Side-chain edits in a nanobody against the ribonuclease P protein component

The target is the ribonuclease P protein component of sulfur-oxidizing symbionts: MIIKPFRRTQRLLTAADYQRVFKKPLRSVDSSFMVLARKNSGGCARLGLAIAKKQLKRAVDRNRVKRVIRESFRQQAELLQGYDFVVLARRDTQQHNNDKLTASLERHWRKLTQPASNQPDKTNTDHQRS

The starting binder is a nanobody, numbered sequentially along its chain: QLQLVESGGGLVQPGGSLRLSCEASGFTVDELIMYWYRQAPGKQRELVAFIFLNDFTEYADSVKGRFTISRDNAKNTVYLQMNSLRPEDTAIYYCAKDSGPSNSAGLYWGKGTPVTVSS

Predicted starting complex, target first:
Amino acid sequence: MIIKPFRRTQRLLTAADYQRVFKKPLRSVDSSFMVLARKNSGGCARLGLAIAKKQLKRAVDRNRVKRVIRESFRQQAELLQGYDFVVLARRDTQQHNNDKLTASLERHWRKLTQPASNQPDKTNTDHQRS
Amino acid sequence: QLQLVESGGGLVQPGGSLRLSCEASGFTVDELIMYWYRQAPGKQRELVAFIFLNDFTEYADSVKGRFTISRDNAKNTVYLQMNSLRPEDTAIYYCAKDSGPSNSAGLYWGKGTPVTVSS
Repeated sequence: MIIKPFRRTQRLLTAADYQRVFKKPLRSVDSSFMVLARKNSGGCARLGLAIAKKQLKRAVDRNRVKRVIRESFRQQAELLQGYDFVVLARRDTQQHNNDKLTASLERHWRKLTQPASNQPDKTNTDHQRS
Repeated sequence: QLQLVESGGGLVQPGGSLRLSCEASGFTVDELIMYWYRQAPGKQRELVAFIFLNDFTEYADSVKGRFTISRDNAKNTVYLQMNSLRPEDTAIYYCAKDSGPSNSAGLYWGKGTPVTVSS
């Protein structure tokens, strides 16, 4: 597996960049992360981190979580093309180990980049229960 | 029933400070995103700062290092601490709330509070 660099062109750089994602995001949430996504103009994937000091008070925890996110993003860069992402820490983020955080991110990446027509219909026929 | 009421604006000299408040009702300020915008006479409203539900914040480049957005959930209030004010900061300041991720129809706006920076 080739580790790809995390370049400046792959970052959300301004408040306006973040706000654009926030206005109409696709959203995926679990206890480790909330991930917001929005299609971009067909360019490379871009990542913004929303890791607040209030949630993760120790710098070592923030740096660990940011590294896990950036590494997962770099590994999936081809899958993620055409999207801008914002990854937010949750209340349990710092309590989870790197394997759990990585598994969470991989689930979010897949969910947010799948076409809606390819997702299985989770609603079954309710009238068969009665 | 949703309301945003800004206060704390006024006249201040260059280099001075003001603290704006935005008291919310009908929702809690920790839901998703709260914003401060401003509009100078004859100009479009521009984003000043935002705060996420997890207290992540970001600022327009023109105010970085001088302004601080914060939130007090117990008072259901969002603040903008404005330091080192300049004449170009003169504007009506608006608090706003995102309507949610499912609709881009708009922000919910407060009435605004005027800030004048002049000697």

All structures and all effects of sequence changes described here are computed predictions, not measurements.

The first candidate carries p.Tyr35Leu in the binder's CDR1, where tyrosine rests against target Gln19. The edit is predicted to favor complex formation strongly. Leucine lies against target Phe22 instead, and in this setting the smaller, nonpolar side chain may fit more easily beside that ring. This becomes the best design so far.

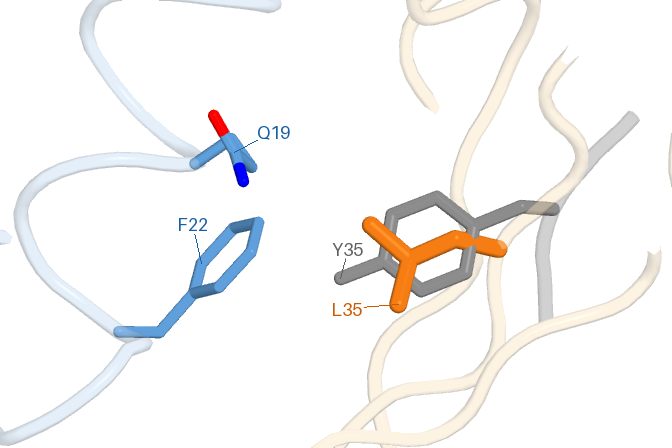
The p.Tyr35Leu edit with target Gln19 and Phe22, showing the old side chain in gray, the new in orange and target residues in blue. These views use one predicted model apiece and draw its polar contacts as dashes; a bond that most other predictions lack is treated as absent in the text.

Next, p.Leu32Val in CDR1 is paired with p.Ser104Tyr in CDR3. Leu32 grazes target Phe22, Arg27 and Met34, and Ser104 grazes target Lys24. Predicted affinity falls far below that of the best design so far, and neither edit is kept. The binder shifts, with Tyr104 against target Lys24 and Val32 lacking a stable partner, while Leu53 and Phe56 lose target Met34 and Ile51, respectively. Either edit could be responsible.

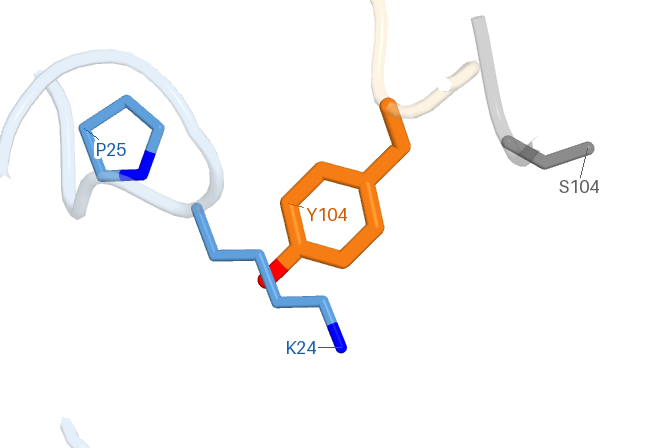
The p.Ser104Tyr edit with target Lys24 and Pro25, the old binder overlaid on the new pose.

The single edit p.Leu32Ala shortens the same leucine at the fringe of target Phe22, Arg27 and Met34. This form is expected to perform worse than the best design so far, so leucine stays. Alanine makes no lasting contact, and the binder moves. Asp98 gains a salt bridge to target Arg27, but Asn54 leaves target Leu88 and Phe56 leaves target Ile51. Leucine's light contacts may help hold the binder in position.

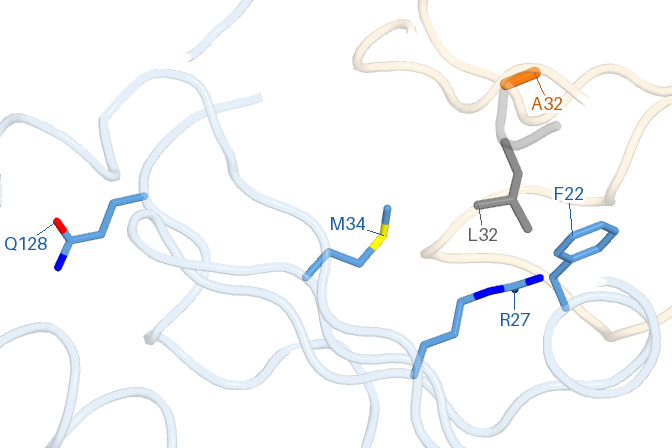
The p.Leu32Ala edit with target Phe22, Arg27 and Met34.

Another candidate combines p.Glu31Asp in CDR1 with p.Phe50Tyr and p.Asp55Tyr in CDR2. Glu31 has no regular partner, Phe50 sits against target Ala15, Tyr18 and Phe22, and Asp55 brushes target Ala52. The modelled interaction is severely undermined, and the edits are dropped. The binder cannot be placed reliably, so contacts offer no explanation.

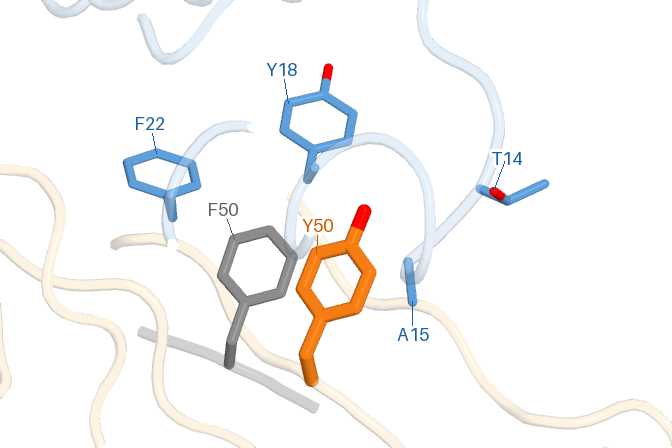
The p.Phe50Tyr edit with target Thr14, Ala15, Tyr18 and Phe22.

The edits p.Ile33Leu, p.Asn54Asp and p.Ser104Val span all three CDRs. Ile33 contacts target Phe22, and Ser104 skims target Lys24. Asn54 hydrogen-bonds to the target backbone at Ala50 and Ala89 and lies against target Gln55 and Leu88. The combination likely disfavors complex formation and is set aside. The binder docks differently, with Leu33 still on target Phe22, Asp54 against target Lys54 and Val104 disengaged. Aspartate lacks asparagine's hydrogen-bond donor, which may explain the missing backbone bonds.

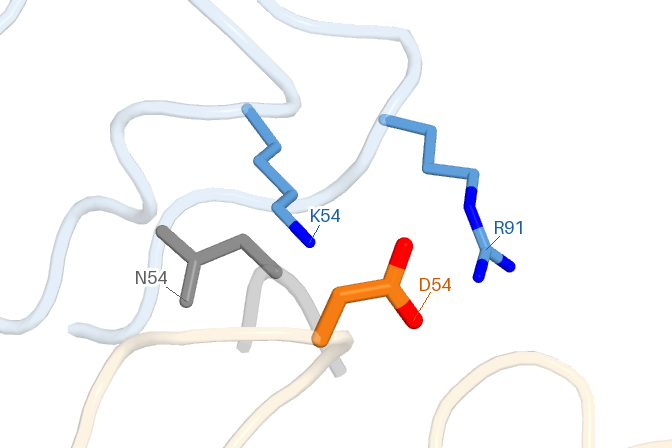
The p.Asn54Asp edit with target Lys54 and Arg91, the old binder overlaid on the new pose.

In CDR2, p.Phe52Leu replaces a ring nestled among target Phe22, Ala50, Val86 and Leu88. Computed affinity is roughly maintained, and the best design so far stays unchanged. Leucine retains target Phe22 and Leu88, while binder Leu35 loses target Phe22 and Phe56 loses target Ile51. A smaller hydrophobic side chain apparently suffices here.

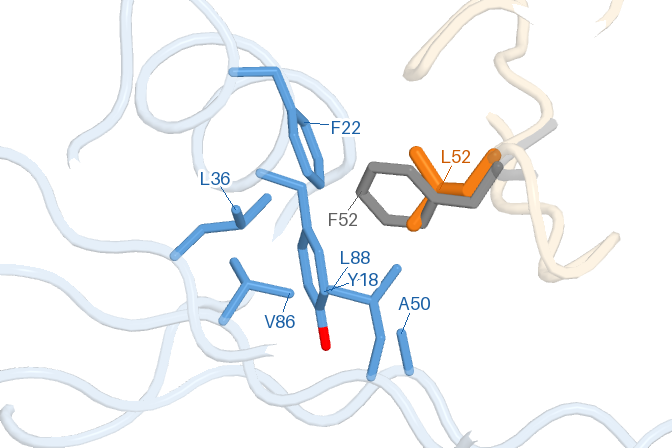
The p.Phe52Leu edit with target Phe22, Ala50, Val86 and Leu88.

The following candidate joins p.Phe52Ile and p.Asn54Asp with p.Asp98Ser in CDR3. Phe52 occupies that hydrophobic patch, Asn54 bonds to the target backbone at Ala50 and Ala89, and Asp98 touches target Lys23 and hydrogen-bonds to its backbone. This form is predicted to perform worse than the best design so far and is not retained. In a shifted pose, Ile52 keeps most of the patch, Ser98 bonds to the backbone of target Phe22, and Asp54 again trades its backbone bonds for contact with target Lys54. That recurring loss is a plausible cause, although it is not isolated.

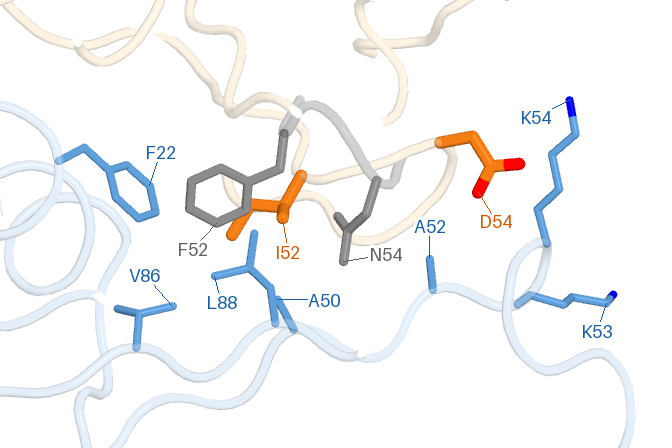
The p.Phe52Ile and p.Asn54Asp edits with target Phe22, Ala50, Lys54 and Leu88.

Next come p.Ile33Tyr, p.Pro101Leu and p.Asn103Asp. Ile33 leans on target Phe22, while the CDR3 residues Pro101 and Asn103 have no consistent partners. Together the edits undermine the predicted interaction, and none is kept. Tyr33 adds a hydrogen bond to the backbone of target Phe22, and Leu101 and Asp103 just reach target Arg27 and Pro25, respectively. The binder also shifts, separating Asn54 from target Leu88 and Phe56 from target Ile51, which may outweigh those gains.

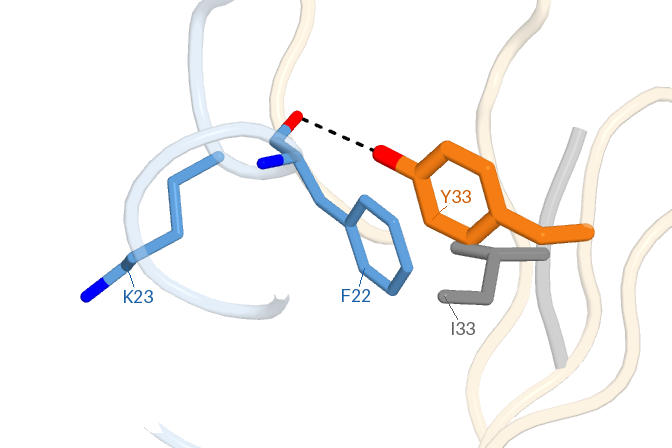
The p.Ile33Tyr edit with target Phe22 and Lys23.

Within CDR2, p.Leu53Pro and p.Glu58Met change a leucine touching target Met34 and a glutamate touching target Ala15. The pair likely favors complex formation, and both edits enter the best design so far. Pro53 only brushes target Leu88, whereas Met58 extends across target Thr14, Ala15 and Tyr18. The pose adjusts, and Asp98 forms a salt bridge with target Arg27. Flexible, uncharged methionine may suit the start of this target helix better than a carboxylate, though proline could also contribute by stiffening the binder's loop.

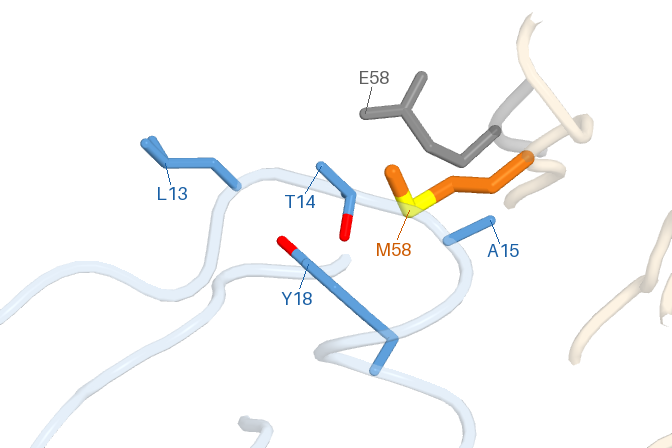
The p.Glu58Met edit with target Leu13, Thr14, Ala15 and Tyr18.

On this background, p.Asn54Ser accompanies p.Asn103Gln. Asn54 bonds to the target backbone at Ala50 and Ala89 and touches target Leu88, while Asn103 grazes target Lys24. Relative to the best design so far, predicted affinity decreases sharply, so both asparagines stay. Ser54 meets target Gln55 without making the backbone bonds, and Gln103 has no stable contact. Serine may be too short to replace the amide, although the effects of the two edits cannot be separated.

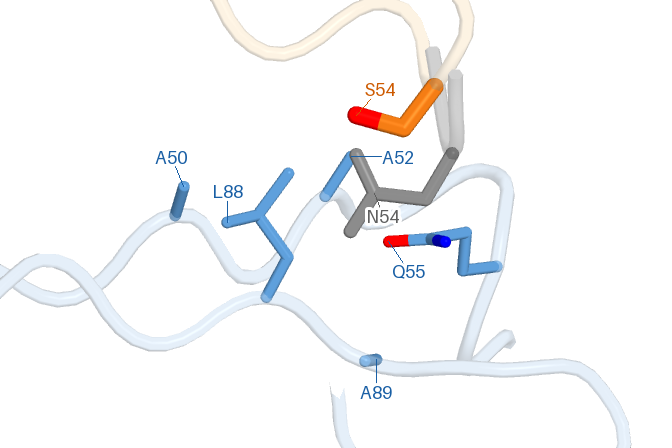
The p.Asn54Ser edit with target Ala50, Gln55, Leu88 and Ala89.

A further candidate carries p.Leu35Tyr, p.Asn54Asp and p.Gly106Ser. Leu35 contacts target Phe22, Asn54 holds the same target backbone groups, and Gly106 in CDR3 lightly meets target Lys23. This form is computed to perform far worse than the best design so far and is discarded. No dependable arrangement of the complex emerges, so suspicion of Asp54 rests on the earlier candidates.

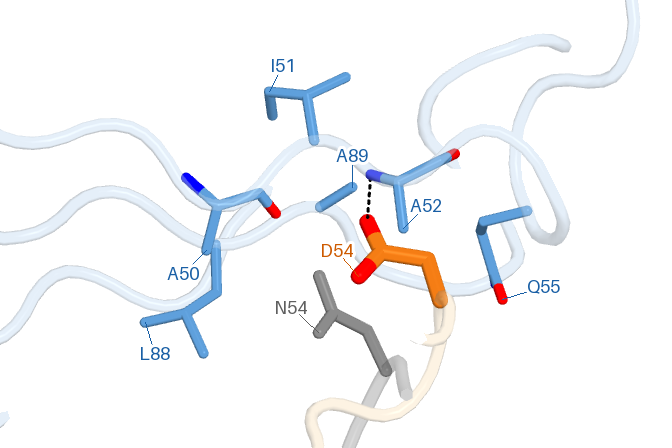
The p.Asn54Asp edit with target Ala50, Gln55, Leu88 and Ala89.

The edits p.Phe50Trp, p.Pro53Ile and p.Tyr59Asp all fall in CDR2. Phe50 lies against target Ala15, Tyr18 and Phe22, while Pro53 skims target Leu88 and Tyr59 skims target Ala15. The modelled interaction is greatly weakened, and the edits are left behind. Each new residue keeps its predecessor's partners, but binder Leu47, Phe56 and Met58 lose target Ala15, Tyr18 and Thr14, respectively. The bulkier tryptophan may push its neighbors off the helix, though the other edits could share the blame.

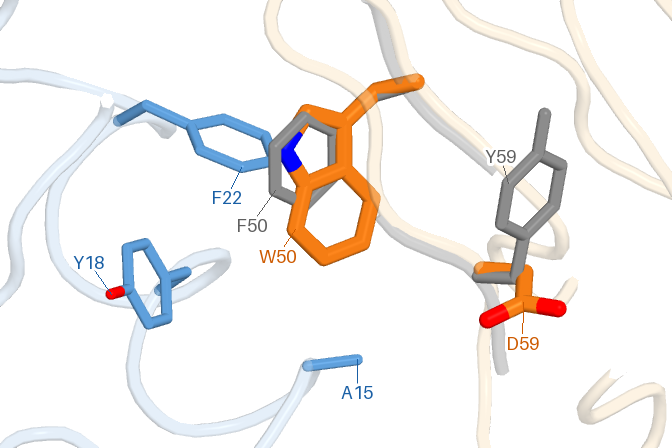
The p.Phe50Trp and p.Tyr59Asp edits with target Ala15, Tyr18 and Phe22.

Another combination is p.Leu35Tyr, p.Phe52Leu and p.Ser102Tyr. Leu35 touches target Phe22, Phe52 sits among target Phe22, Ala50, Val86 and Leu88, and Ser102 in CDR3 has no settled contact. The set likely favors complex formation and is carried forward as the best design so far. Tyr102 spreads over target Phe22, Met34, Leu36 and Leu88, Leu52 keeps target Phe22, and Tyr35 returns to target Gln19. As the binder shifts, Asn54 exchanges its bond to target Ala89 for one to target Gln55, and the Asp98 salt bridge disappears. The new ring plausibly covers hydrophobic surface that serine cannot reach, perhaps using room left by Leu52, but no edit can be credited alone.

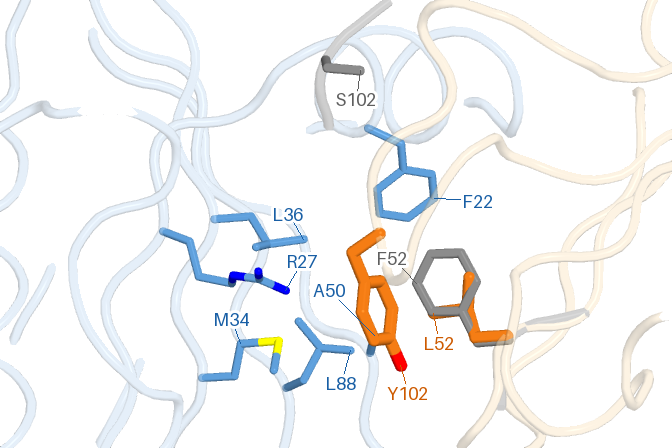
The p.Ser102Tyr and p.Phe52Leu edits with target Phe22, Met34, Leu36 and Leu88, the old binder overlaid on the new pose.

By itself, p.Asn54Leu replaces the amide that now hydrogen-bonds to target Gln55 and the backbone of target Ala50. Expected affinity drops steeply from that of the best design so far, and asparagine is retained. Leucine touches target Gln55, Leu88 and Arg90 but cannot make those bonds. Elsewhere, Pro101 loses its backbone bond to target Arg27, and Tyr102 loses target Leu88. Since leucine and asparagine are similar in size, the result suggests that this site needs the amide's polar chemistry.

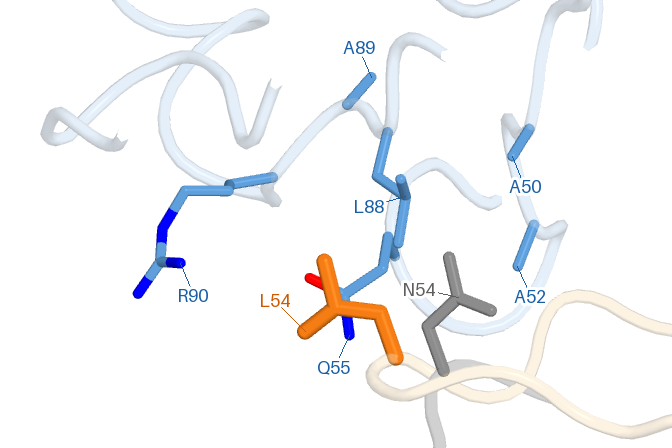
The p.Asn54Leu edit with target Ala50, Gln55, Leu88 and Arg90.

The edit p.Tyr102Phe removes the hydroxyl from the ring covering target Phe22, Met34, Leu36 and Leu88. This form is predicted to perform on a par with the best design so far, which keeps tyrosine. Phenylalanine covers the same residues, and its backbone bonds to target Arg27 as nearby CDR3 hydrogen bonds rearrange. The ring thus appears to matter more than the hydroxyl.

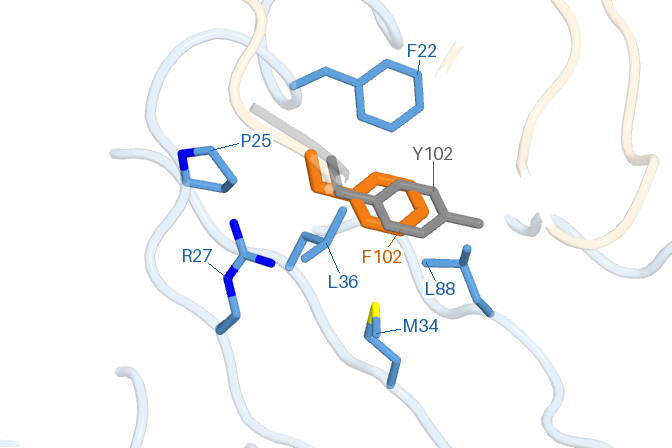
The p.Tyr102Phe edit with target Phe22, Arg27, Met34, Leu36 and Leu88.

The next candidate combines p.Met58Tyr, p.Tyr59Gln and p.Ala105Asn. Met58 spans target Thr14, Ala15 and Tyr18, Tyr59 grazes target Ala15, and Ala105 in CDR3 rests on target Lys24. With these edits the computed interaction is badly undermined, and none is adopted. The binder's placement is too uncertain for contacts to reveal why.

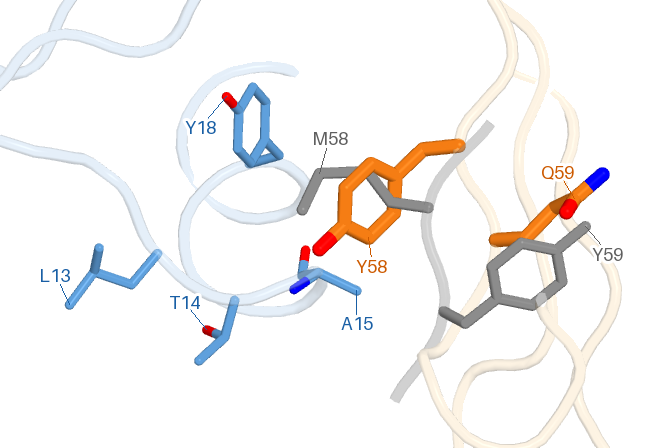
The p.Met58Tyr and p.Tyr59Gln edits with target Leu13, Thr14, Ala15 and Tyr18.

The best design overall carries p.Phe52Leu, p.Leu53Pro, p.Glu58Met and p.Ser102Tyr, with position 35 back at tyrosine. It has a confidently modelled interface and is predicted to bind far better than the starting nanobody: QLQLVESGGGLVQPGGSLRLSCEASGFTVDELIMYWYRQAPGKQRELVAFILPNDFTMYADSVKGRFTISRDNAKNTVYLQMNSLRPEDTAIYYCAKDSGPYNSAGLYWGKGTPVTVSS

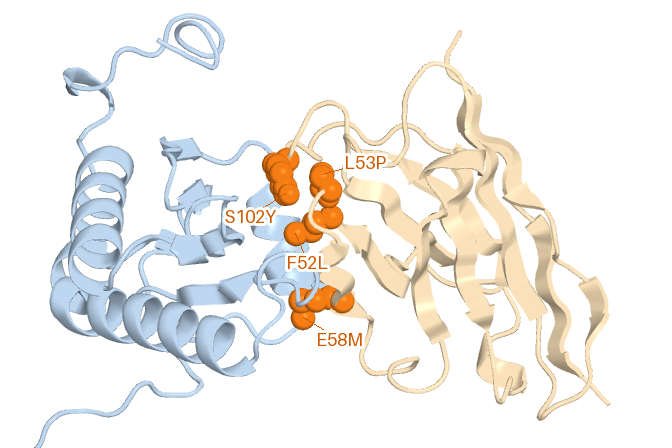
The whole final complex, with the target in pale blue, the binder in pale orange and side chains that differ from the start as orange spheres.

Against this target, the predictions favor a hydrophobic surface built around target Phe22 from binder Ile33, Phe50, leucine or phenylalanine at 52, and tyrosine or phenylalanine at 102, whose ring also reaches target Met34, Leu36 and Leu88. Framework Leu47, Phe56 and Met58 extend the binder's cover along the target helix around Ala15 and Tyr18. Leucine is strongly favored at binder position 35 in the starting background, although the best design accommodates tyrosine against target Gln19.

Around this core, the predictions favor specific polar contacts. The clearest preference is for binder Asn54, a neutral amide that bonds to the target backbone at Ala50, as every candidate replacing it fares worse. In the best design, binder Asp55 also pairs with target Lys54, and CDR3 hydrogen-bonds to target Phe22, Lys24 and Arg27. The predictions argue against replacing binder Asn54 or shortening Leu32 and, less certainly because those edits come only in combinations, against enlarging Phe50 or replacing Tyr59.